Engineer: Which surface of the target, a bacterial DUF5615 domain-containing protein, does this nanobody cover?

Target: MKFLLDQNLPVRLIDAITAFDHEVEHVRLMGLATAGDREIWALAASRGAVVVSKDKDFLLLAQLSASGQPLVHLNLGNCSNDELYAIVRRDWTSVVARLTDGAAIVEVRP

Starting binder: QWQLVESGGGLVQAGGSLRLSCTASGFAVSDNVMGWYRQTAGNEREWVALIQDSGSIYYADSVKGRFTISRDNAKNTVYLQMNSLKPEDTAVYYCTADVWDDELFAGHRYWGQGTPVTVSS

This is the structural model for those sequences.
Amino acid sequence: MKFLLDQNLPVRLIDAITAFDHEVEHVRLMGLATAGDREIWALAASRGAVVVSKDKDFLLLAQLSASGQPLVHLNLGNCSNDELYAIVRRDWTSVVARLTDGAAIVEVRP
Amino acid sequence: QWQLVESGGGLVQAGGSLRLSCTASGFAVSDNVMGWYRQTAGNEREWVALIQDSGSIYYADSVKGRFTISRDNAKNTVYLQMNSLKPEDTAVYYCTADVWDDELFAGHRYWGQGTPVTVSS
Repeated sequence: MKFLLDQNLPVRLIDAITAFDHEVEHVRLMGLATAGDREIWALAASRGAVVVSKDKDFLLLAQLSASGQPLVHLNLGNCSNDELYAIVRRDWTSVVARLTDGAAIVEVRP
Repeated sequence: QWQLVESGGGLVQAGGSLRLSCTASGFAVSDNVMGWYRQTAGNEREWVALIQDSGSIYYADSVKGRFTISRDNAKNTVYLQMNSLKPEDTAVYYCTADVWDDELFAGHRYWGQGTPVTVSS
């Protein structure tokens, strides 16, 4: 499975997700650090990637998508990067299971 | 078991009007994100209109001002009023529901069977 991390997530989060043998890209490493939400959404759709973001604005984009382009919404509130890495390590197997079952939106919570 | 049933499609002259209906079973339309999509032959489905559980409404630019989405919670039904129809509106129209699962923290999209609309010039 392929994931695309938005610009607001730490680049080191790639390491936490890559440990589950998935392909992961980050918009900042692609030269897209200033890209808007619609541009990131379109890029993910063109690459067959699941968007990963804390930003609620992606929820509407997922709801509008006819292709079933999925979203992982990290609804974590204020957390440190170390807390973020721990939550991802805890939950990512379940996240992938929901996406494989055809979920359009998967939410991760503290 | 969750179900969406569309009706109201048909043949209409350009400039005419149609009202599509989508009746849900197994969940409340008021509690979920409901939408309308359409598909022309040989193309991907495209979004037309959306009504969120909050009541917020969104339209595709190509239909804005001509189409109106609404819901009747007592009948558990979502409508698409289509006015000033153009030949370009010819498509199969699909009702959708984005239904949330609180145990899995995940949402799934369900589709109706589709109702065909033909707008003749």

Analyst: It covers the target's helix and loop from L60 to A66, and a stretch from R98 to R109 that includes a strand. Numbering is sequential along each chain, with no antibody scheme. All structures and outcomes here are predictions, and real binding may differ.

Engineer: How does Y to R at binder position 58 rank against the template, our best design so far?

Analyst: Below it, as predicted. Both side chains rest against target L60 from CDR2, but an aromatic ring probably suits that leucine better than flexible, charged arginine.

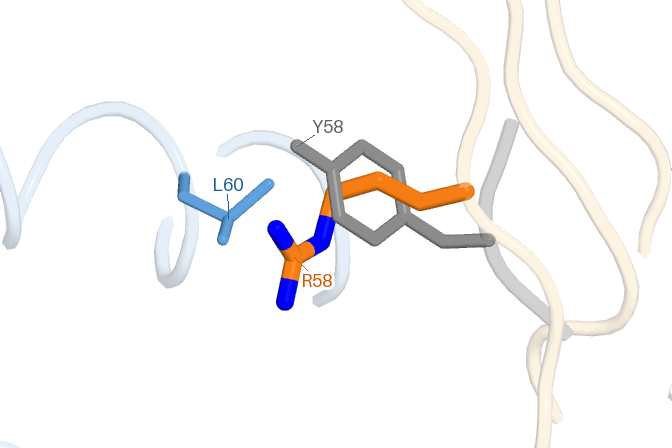
Y to R at position 58 beside target L60, with the old side chain gray, the new one orange and target residues blue. Each close-up shows one of several predicted models, with close polar atoms joined by dashes; only those that persist from model to model count as bonds in the text.

Engineer: With Q to V at position 52, is the complex more or less stable?

Analyst: Far less stable, in the model. This CDR2 glutamine hydrogen-bonds to target Q63. Valine's side chain cannot, which may be why the candidate has no reliable placement.

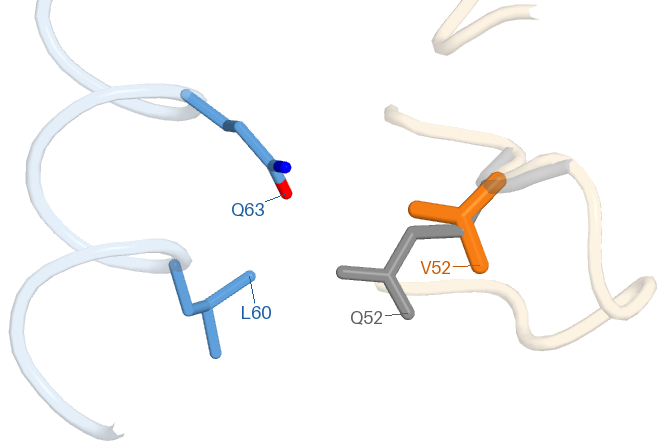
Q to V at position 52, overlaid on the template's pose, with target L60 and Q63.

Engineer: How does R to G at binder position 109 alter recognition?

Analyst: Predicted recognition worsens. This CDR3 arginine hydrogen-bonds to the backbone of target A62, Q63 and S65, probably anchoring the helix end. With glycine the binder sits differently, and that position only grazes target R28.

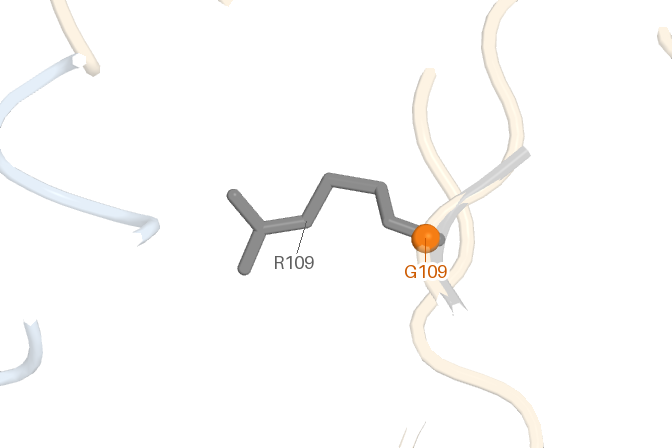
R to G at position 109, with the old binder overlaid on the new pose.

Engineer: Before I order R to S at the same position, does it hurt binding?

Analyst: Yes, expected binding suffers badly, and no convincing pose emerges. Serine can hydrogen-bond, but is probably too short to replace arginine's links to the target backbone.

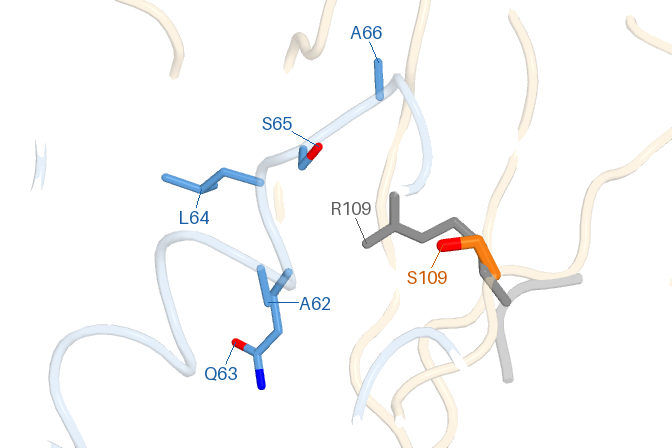
R to S at position 109, overlaid on the template's pose, with target A62 through A66.

Engineer: Does H to A at position 108 make a weaker or stronger partner?

Analyst: Much weaker, by prediction. This CDR3 histidine lies against target G102 and A103 and hydrogen-bonds to the latter's backbone. Losing the ring presumably costs both fit and bond, though the candidate's pose is uncertain.

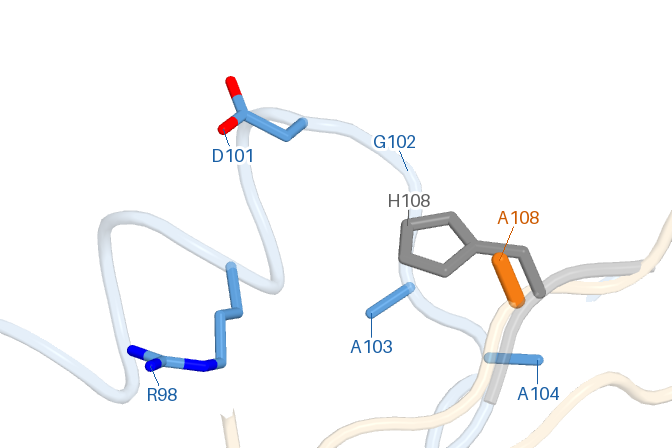
H to A at position 108, with target R98 and D101 through A104.

Engineer: Where does A to D at position 106 rank?

Analyst: Far below the template, with no dependable predicted pose. This CDR3 alanine nestles against target R98 and V106. Despite the nearby arginine, aspartate may be too large or too costly to strip of water.

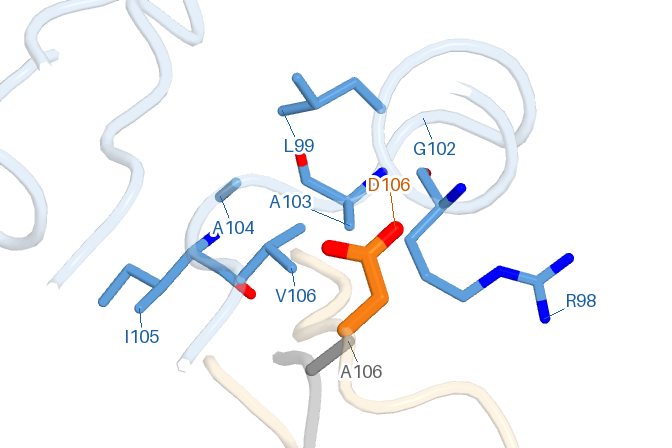
A to D at position 106, overlaid on the template's pose, with target residues including R98 and V106.

Engineer: Would W to V at position 100 make the complex more or less stable?

Analyst: Much less stable, as modelled, and its arrangement is unclear. This CDR3 tryptophan covers target I105 and E107, a span of strand that valine probably cannot reach across.

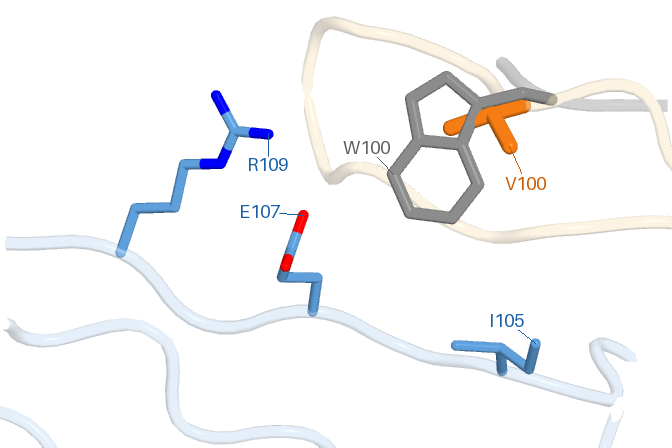
W to V at position 100, with target I105, E107 and R109.

Engineer: What does L to E at position 104 do to recognition?

Analyst: Predicted recognition is about unchanged, so the template keeps leucine. Both residues lean on target R98 from CDR3, and glutamate adds a salt bridge to it. The cost of shedding water may offset that attraction.

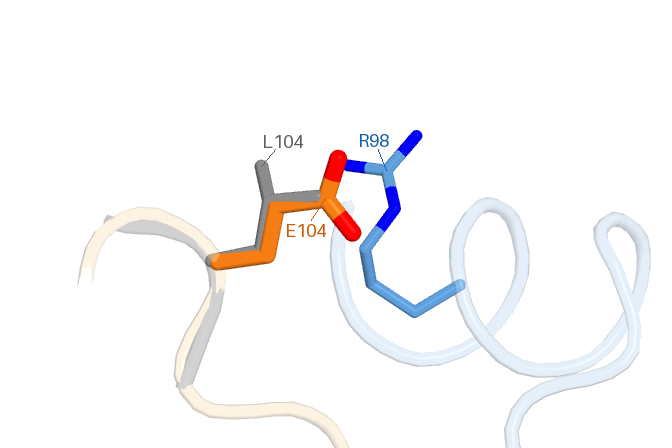
L to E at position 104, with target R98.

Engineer: If I order V to Q at position 33, does binding suffer?

Analyst: Yes, predicted binding drops sharply, leaving no trustworthy pose. This CDR1 valine sits against target Q63, where a longer, polar side chain may not fit.

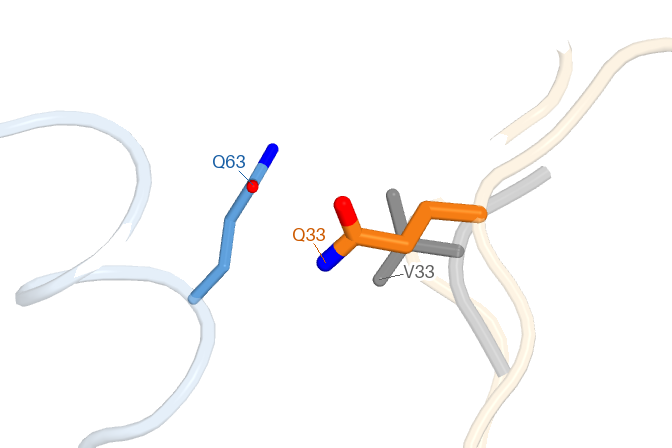
V to Q at position 33, with target Q63.

Engineer: Is the candidate with F to R at position 105 a weaker or stronger partner?

Analyst: Stronger, the model suggests, and it becomes the template. Like phenylalanine, this CDR3 arginine contacts target E107 and R109 and shares a backbone hydrogen bond with that glutamate. It also brings positive charge close to target R109, so the contacts don't explain the gain.

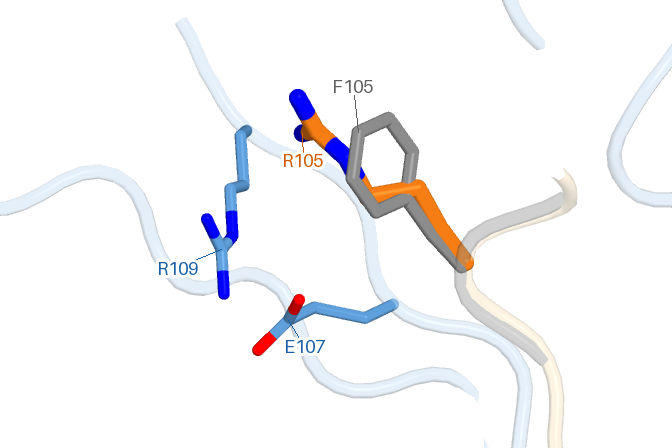
F to R at position 105, with target E107 and R109.

Engineer: How does R to M at binder position 109 rank against this template?

Analyst: Far below it in predicted binding, without a settled pose. Methionine is long but cannot donate arginine's hydrogen bonds to the target backbone, suggesting that length alone is insufficient.

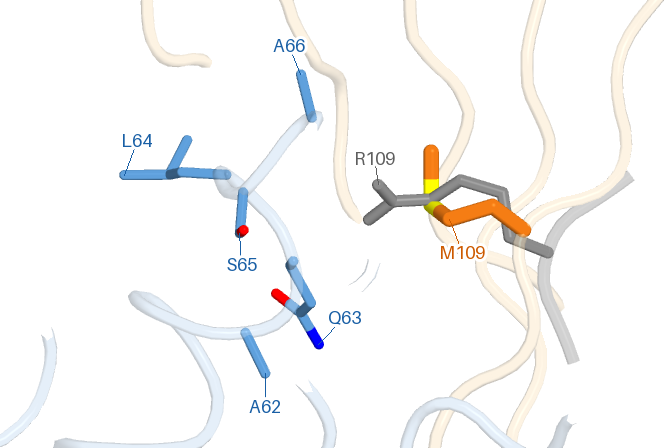
R to M at position 109, overlaid on the template's pose, with target A62 through A66.

Engineer: With D to E at position 102, does the complex gain or lose stability?

Analyst: It is expected to gain, and the mutation is carried forward. This CDR3 aspartate has no consistent target contact, whereas glutamate forms a salt bridge with target R109. The extra methylene probably supplies the reach.

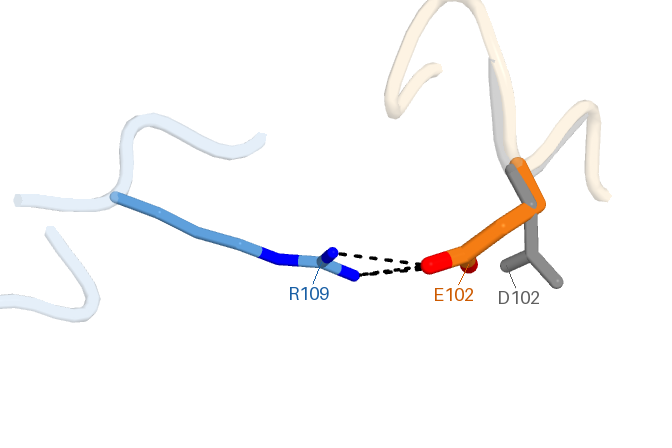
D to E at position 102, with target R109.

Engineer: How does G to E at position 107 affect recognition?

Analyst: Modelled recognition worsens greatly, and the binder's placement becomes doubtful. This CDR3 glycine makes backbone hydrogen bonds with target A104 and I105. Glutamate likely crowds that close approach to the strand.

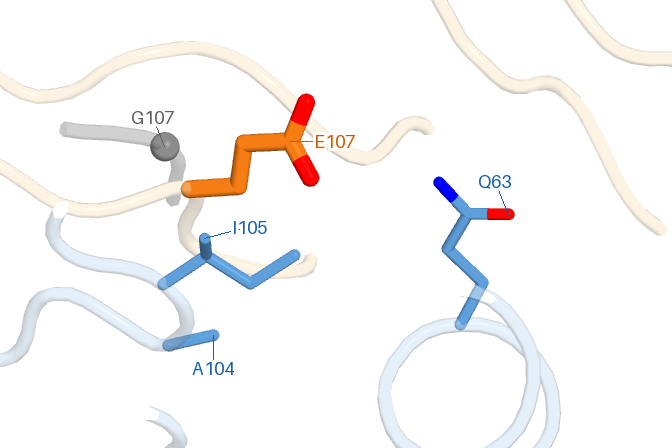
G to E at position 107, overlaid on the template's pose, with target Q63, A104 and I105.

Engineer: Before D to I at position 98 goes on the order sheet, does it hurt binding?

Analyst: No, it is predicted to help, and joins the template. This CDR3 aspartate only brushes target Q63, while isoleucine settles against it. Binder framework W111 also gains contact with target A66. A nonpolar side chain may let the surfaces fit more closely.

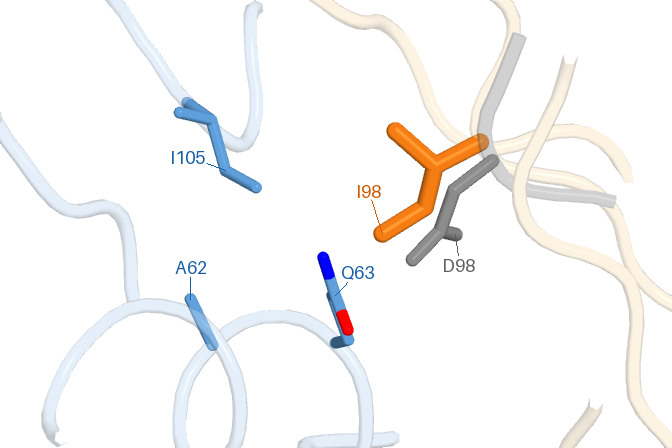
D to I at position 98, with target A62, Q63 and I105.

Engineer: Does A to T at position 28 give a weaker or stronger partner?

Analyst: Apparently neither, by prediction, so alanine stays. Neither residue makes lasting contact with the target from this CDR1 position.

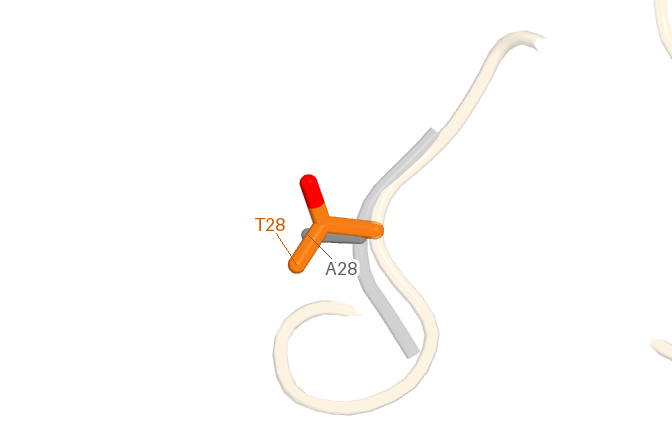
A to T at position 28, with no target residue near enough to draw.

Engineer: Where does Q to L at position 52 rank?

Analyst: Below the template in computed binding, so glutamine stays. Leucine loses the hydrogen bond to target Q63 and scarcely reaches that residue. Binder Y37 gains contact with target L64, apparently without making up the loss.

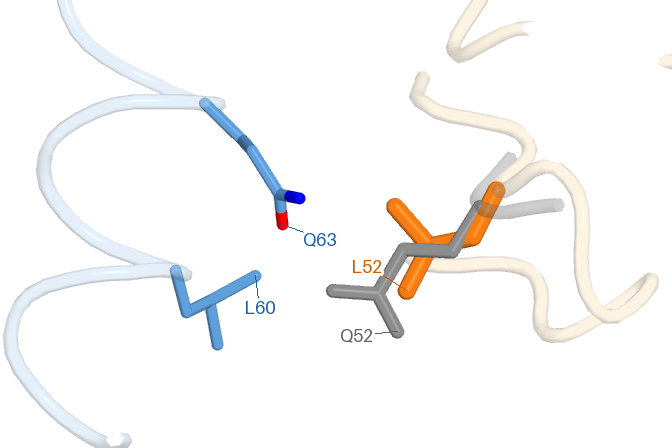
Q to L at position 52, with target L60 and Q63.

Engineer: Which design ranks best overall?

Analyst: The one combining F to R at position 105, D to E at position 102 and D to I at position 98. Its predicted binding is far better than the start's, with a confidently modelled interface.

Its sequence: QWQLVESGGGLVQAGGSLRLSCTASGFAVSDNVMGWYRQTAGNEREWVALIQDSGSIYYADSVKGRFTISRDNAKNTVYLQMNSLKPEDTAVYYCTAIVWDEELRAGHRYWGQGTPVTVSS

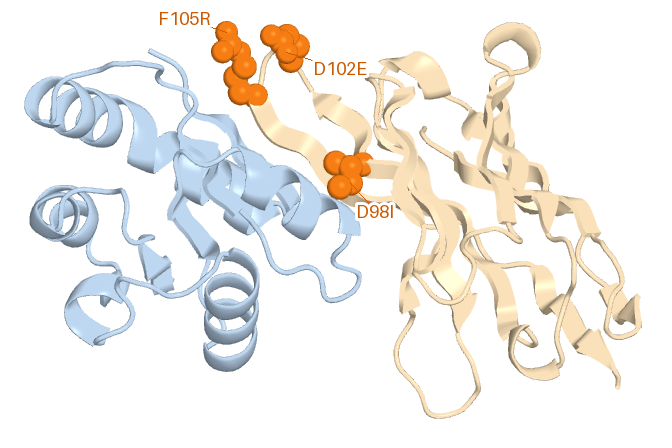
The final complex, with the target pale blue, the binder pale orange and side chains that differ from the start as orange spheres.

Engineer: What does this target want from a binder?

Analyst: At the helix, the predictions favor surrounding target Q63 with the binder's nonpolar V33 and I98 and hydrogen-bonding Q52, with aromatic Y58 alongside and binder R109 bonding to the target backbone. Binder Y37, W47 and L50 also line this patch, though no candidate tests them.

Along the strand, they favor the binder's broad W100, small A106, backbone-paired G107 and hydrogen-bonding H108, plus arginine at 105 and a glutamate at 102 that reaches target R109. Binder positions 28 and 104 tolerate the mutations tried.

They disfavor acidic replacements at binder positions 106 and 107, shrinking 100 or 108, glutamine at 33, arginine at 58, and giving up the hydrogen bonds at 52 or 109.